Client: A proline at the start of a helix marks this site on the target, putative RsbS from Vibrio, a negative regulator of sigma-B.

The target sequence is: MESAITINSLDSTLIASIQVDLTNNVLLGFQQQLLEQIHKRSVDGVLLDLSGVGTLDRTNFEHLRKIIDSVGVMGTTCVLVGLRPGLVCALVELNVNTDGLQTVTSLEQGIELINQRRAGGA

The starting minibinder is: SVAELLKPFSKSEQREALEIVLAIFEEYRRVGDGNPLVDALKKAKREAKNGPDPAFSKLVYDTLVSASQQYPETDDIIAFLRRMLA

This is the structural model for those sequences.
């Protein structure tokens, strides 16, 4: 069974765990699954757990970015979790657009961020 | 390696670069937010091209990158940098 990216829910938060290299086909399947879940239920936030990812090329990052932006257009907060320092360096070296990306170092911090936004806003 | 990157610079510059890099990783760990590392890398990269001391800014950038490549975990990077400063 290919389990490239698993999507689990915790209350109104979706947690996507990435366990394999992100290829274009993996990202297309992920996009479809994620947007269906958001459409079908009330989702306050999405956590993308990248802690197992060592690197991304530009094409796959740009695809991931489009998925993140689509989630944002649907009104849902998307937070990247567990970026290793080496992945951060790789993204900066690629000169990809990281503007507006929300990142945290742990799932616990990601859950807390989403809860804070839901509870207070301001 | 970090040691080789530092070698052409004075001991004062070596210590200053290590202290800057350590502070960046400590802030990254403390805040729980990727932005301090992204901001530091972008600033150092920009200043390596257009800043008042391009060679030193390049040292900071290269040290951030080299430490990140050597140790996947932030805690190990911090421990390494502290040992070099001891």

Consultant: Every structure and binding outcome here is computed, and none is measured.

Client: The first trial is Leu37Gln. In the binder's third helix, Leu37 rests against that proline, target Pro85, and target Val88.

Consultant: It ranks about the same, so the start remains the incumbent. Glutamine keeps both contacts and hydrogen-bonds to the Pro85 backbone, which may offset the cost of placing a polar group there.

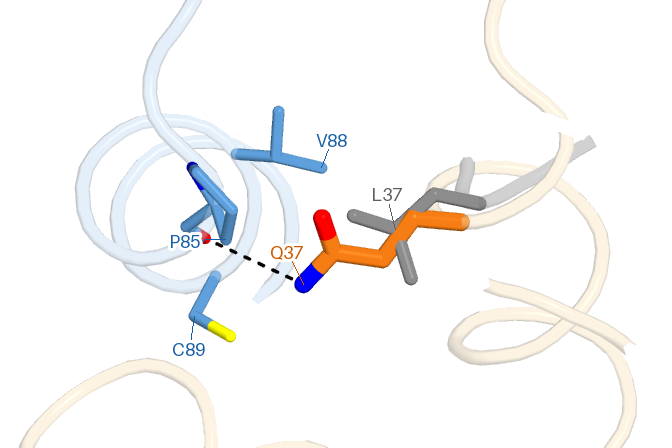
Leu37Gln beside target Pro85, Val88 and Cys89, with the old side chain gray, the new one orange and target residues blue. Dashes in these pictures mark polar contacts in a single prediction; a bond that most other predictions lack is treated as absent in the text.

Client: What about Leu41Ala? The leucine covers target Val88, Cys89 and Val92.

Consultant: Predicted affinity is essentially unchanged, and the incumbent stays. Alanine reaches only Val92, while binder Ser68 picks up Cys89. A large side chain seems optional here.

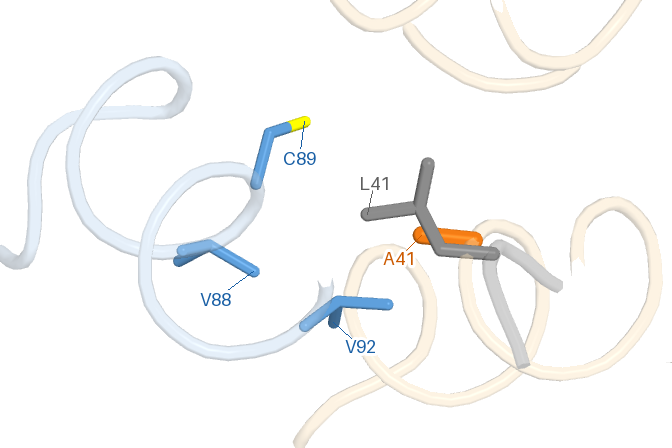
Leu41Ala with target Val88, Cys89 and Val92.

Client: Next is Tyr28Gln + Leu37Lys. The tyrosine hydrogen-bonds to the backbone of target Leu83 and touches Thr105; the leucine meets target Pro85 and Val88.

Consultant: This pair ranks far worse and is dropped. No reliable bound arrangement emerges. Lysine may be burying its charge against nonpolar residues, but the two effects cannot be separated.

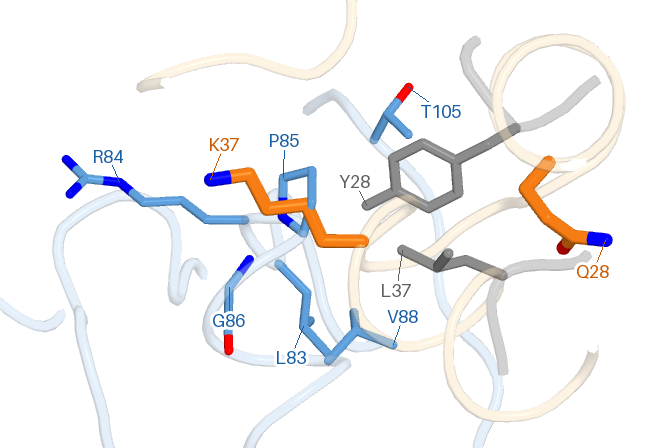
Tyr28Gln + Leu37Lys overlaid on the incumbent's pose, near target Leu83, Pro85, Val88 and Thr105.

Client: And Lys42Glu + Ser68Phe? The lysine hydrogen-bonds to target Thr98, and the serine, in the binder's fourth helix, touches target Pro85.

Consultant: The modelled interaction gets much weaker, with no dependable placement, so neither is kept. Glutamate could repel target Asp99, or phenylalanine could crowd the proline.

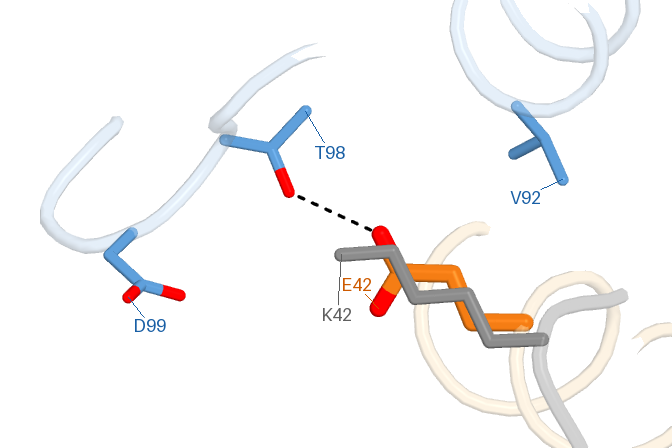
Lys42Glu with target Val92, Thr98 and Asp99.

Client: Take Leu41Glu + Lys45Val. The leucine lies on target Val88, Cys89 and Val92; the lysine hydrogen-bonds to target Asn95 and the Val92 backbone.

Consultant: Together they are expected to reduce affinity sharply, and the incumbent stays. The binder's position becomes uncertain. Glutamate probably suits that nonpolar patch poorly, and valine's side chain cannot make lysine's hydrogen bonds.

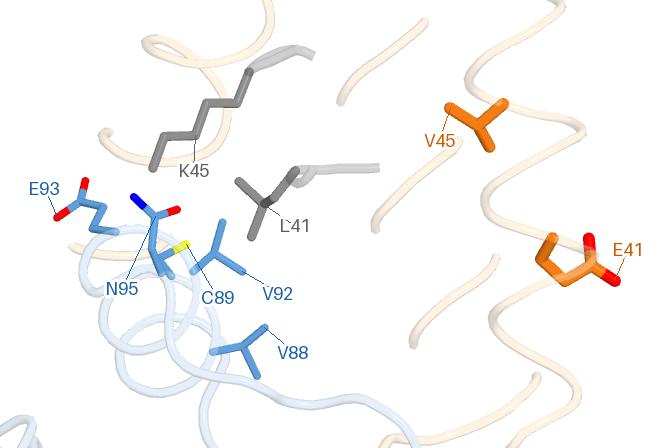
Leu41Glu + Lys45Val overlaid on the incumbent's pose, near target Val88, Cys89, Val92 and Asn95.

Client: How about Gly32Lys + Ser68Arg? The loop glycine makes a backbone-to-backbone hydrogen bond with target Thr105, and the serine adjoins target Pro85.

Consultant: That variant is expected to be a far weaker binder and is set aside. With no trustworthy complex to inspect, I can only suspect that these long, charged side chains disturb the loop or crowd the interface.

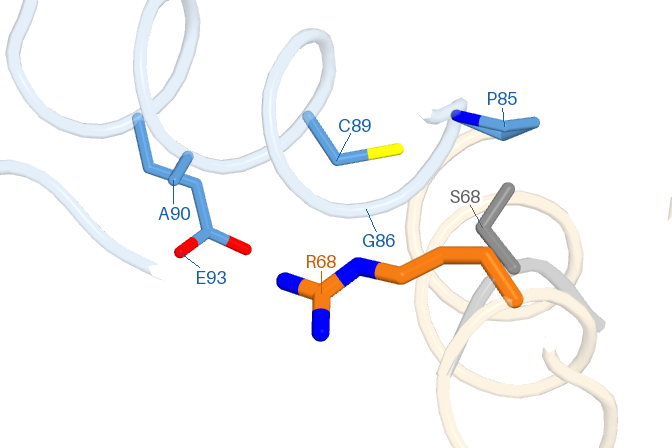
Ser68Arg with target Pro85, Gly86, Cys89 and Glu93.

Client: What does Leu41Glu do alone, replacing the leucine against target Val88, Cys89 and Val92?

Consultant: It is predicted to bind far more weakly and is discarded. Again no convincing complex forms, even with binder Lys45 intact. Since alanine is tolerated, the likely problem is burying a charge rather than losing leucine's bulk.

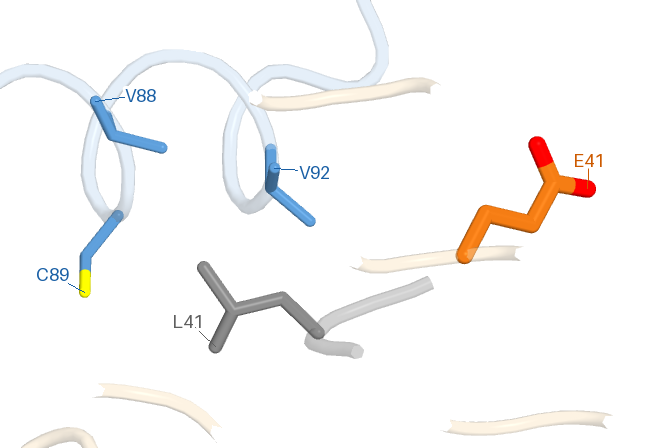
Leu41Glu overlaid on the incumbent's pose, beside target Val88, Cys89 and Val92.

Client: Consider Lys45Met + Tyr61Val. The lysine bonds to target Val92 and Asn95, while the tyrosine only grazes target Val92 and Glu93.

Consultant: It ranks worse, so the incumbent holds. Methionine leans on Val92 and Glu93 without hydrogen bonding, valine hardly reaches Glu93, and binder Gly32 loses its bond to target Thr105. Lost polar contacts may be the cause, though neither mutation is isolated.

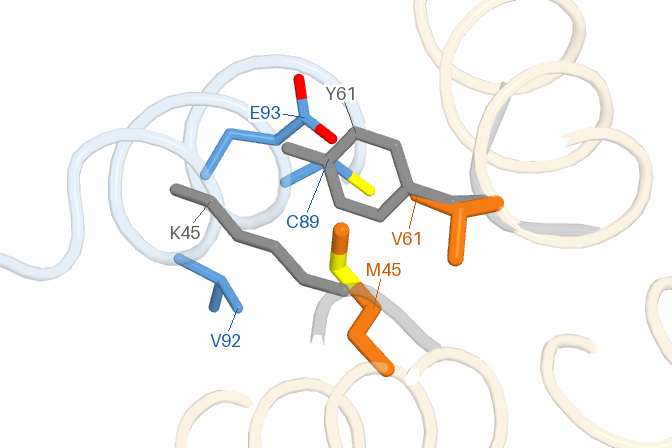
Lys45Met + Tyr61Val near target Cys89, Val92 and Glu93, with the old binder overlaid on the new pose.

Client: Then Gly34Met, in the third helix. The glycine's backbone hydrogen-bonds to target Thr103.

Consultant: This is expected to enhance affinity greatly, and it becomes the incumbent. Methionine keeps the backbone bond and nestles among target Val88, Thr98, Leu101 and Thr103. Its flexible, nonpolar side chain probably fills space that glycine leaves empty. Binder Val38 also gains contact with target Val92, although binder Lys42 loses its bond to Thr98.

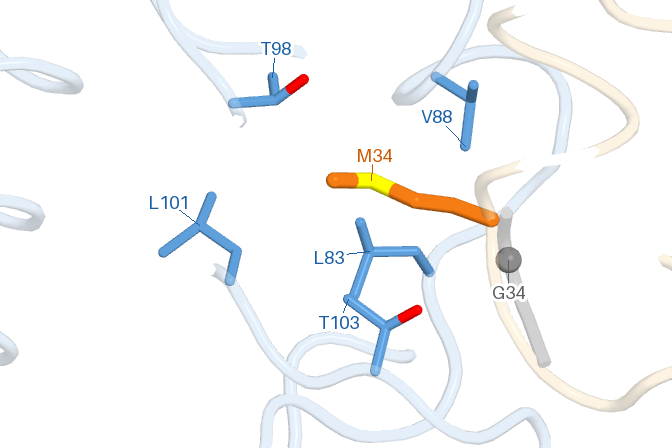
Gly34Met with target Leu83, Val88, Thr98, Leu101 and Thr103.

Client: On that background, what of Val38Phe + Leu41Ala? The valine touches target Val92; the leucine meets target Val88, Cys89 and Val92.

Consultant: The modelled interaction gets stronger, and both are carried forward. Phenylalanine spreads across target Val88, Leu91, Val92 and Thr98, while alanine retains Val92. The ring's wider coverage is a plausible reason, since Leu41Ala alone is neutral in the starting design, but the two may cooperate.

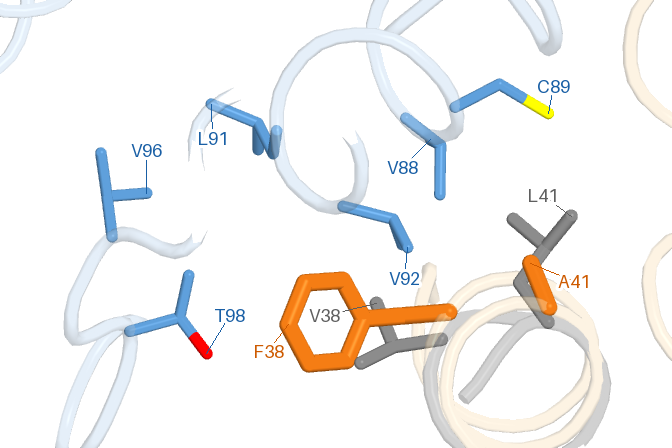
Val38Phe + Leu41Ala with target Val88, Leu91, Val92 and Thr98.

Client: Now Met34Asp. The methionine contacts target Val88, Thr98 and Thr103, with its backbone bonded to Thr103.

Consultant: The variant ranks far worse, so methionine stays. Aspartate touches target Leu83, Val88 and Thr103, and even adds a hydrogen bond to Thr103. That bond probably cannot repay the cost of stripping water from a carboxylate in a largely nonpolar hollow.

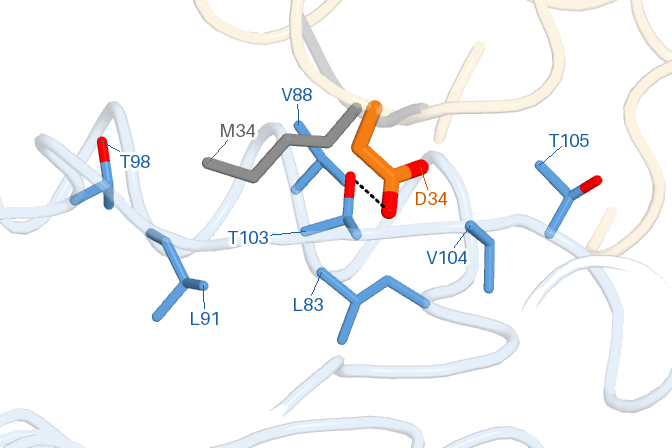
Met34Asp with target Leu83, Val88, Thr98 and Thr103.

Client: What happens with Leu37Met + Lys42Ala? The leucine now meets target Pro85, Val88 and Cys89, and the lysine just brushes target Val92.

Consultant: Expected affinity holds level, and the incumbent is retained. Methionine keeps Pro85 and Val88, and alanine stays marginal. One nonpolar chain apparently substitutes for another, and the lysine has little contact to lose.

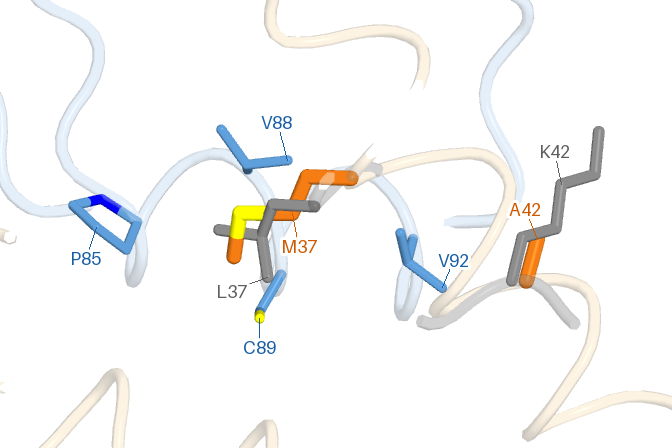
Leu37Met + Lys42Ala with target Pro85, Val88, Cys89 and Val92.

Client: And Leu64Thr + Thr74Met? The leucine, in the fourth helix, skims target Cys89; the threonine, in the fifth, scarcely reaches target Pro85.

Consultant: They rank alongside the incumbent and are not adopted. Methionine settles against Pro85, while the new threonine remains peripheral. The added contact brings no evident benefit.

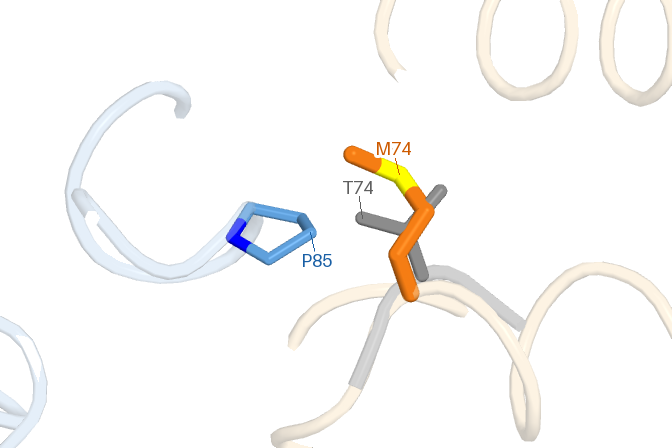
Thr74Met beside target Pro85.

Client: How does Phe38Arg + Ile77Ala fare? The ring covers target Val88, Leu91, Val92 and Thr98, and the isoleucine touches target Pro85.

Consultant: It is predicted to bind about as tightly, leaving the incumbent in place. Arginine touches Val92 and hydrogen-bonds to Thr98, while alanine has no lasting contact. That bond, with binder Met34 regaining target Leu101, may compensate, so an aromatic ring does not appear essential.

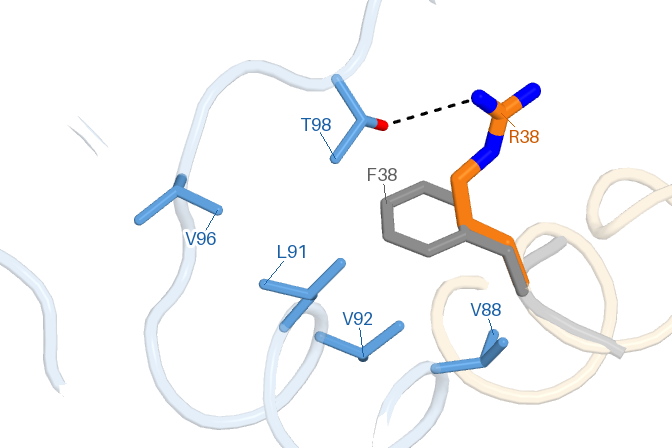
Phe38Arg with target Val88, Leu91, Val92 and Thr98.

Client: What about Leu64Ile, where the leucine only skims target Cys89?

Consultant: The ranking hardly moves, and leucine stays. Isoleucine makes similarly faint contact, suggesting this position contributes little.

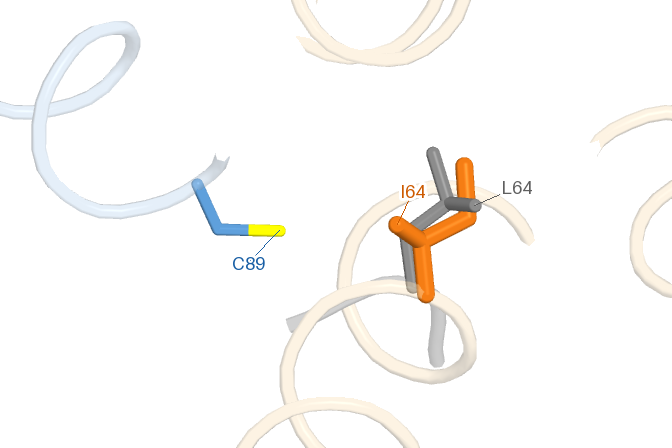
Leu64Ile beside target Cys89.

Client: Consider Tyr28Val, in the second helix. The tyrosine hydrogen-bonds to the backbone of target Leu83 and now rests on target Pro85.

Consultant: This variant is predicted to bind more tightly and becomes the incumbent. Valine itself makes no persistent target contact, so its own contacts do not explain the gain. However, binder Asp33 now hydrogen-bonds to target Thr103, and binder Asn35 to the backbone of target Leu101. Binder Met34 trades its packing against target Thr98 and Thr103 for Pro85. Removing the ring may let this stretch settle differently.

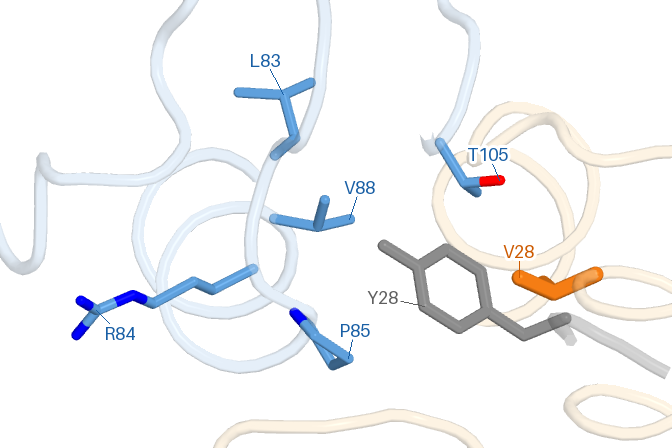
Tyr28Val with target Leu83, Arg84, Pro85, Val88 and Thr105.

Client: Which design comes out best overall?

Consultant: The one carrying Tyr28Val + Gly34Met + Val38Phe + Leu41Ala. It ranks far better than the start, and its interface is predicted with confidence.

Its sequence is: SVAELLKPFSKSEQREALEIVLAIFEEVRRVGDMNPLFDAAKKAKREAKNGPDPAFSKLVYDTLVSASQQYPETDDIIAFLRRMLA

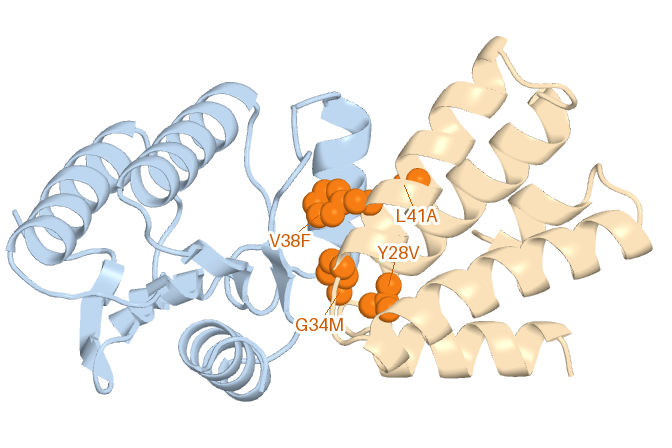
The whole final complex, with the target pale blue, the binder pale orange and side chains that differ from the start as orange spheres.

Client: So what does this target want from a binder?

Consultant: The predictions favor nonpolar coverage of target Leu83, Pro85, Val88, Cys89, Leu91 and Val92, mainly from the binder's third helix. On the binder, methionine at 34 has the clearest support. Position 37 accepts leucine, methionine or glutamine; 38 suits a large side chain such as phenylalanine; 41 takes alanine or leucine; and 28 prefers valine to tyrosine in the final setting.

Polar contacts surround that core. Binder residues 32 to 35 hydrogen-bond to target Leu101, Thr103 and Thr105. Binder Lys45 bonds to target Val92, Glu93 and Asn95, and binder Lys42 forms a salt bridge with target Asp99, although that lysine appears dispensable in an earlier design.

Above all, the predictions argue against acidic side chains at binder positions 34 and 41. Lysine at 32 or 37, bulky residues at 68 and nonpolar replacements at 45 also deserve caution, though that evidence comes only from paired mutations.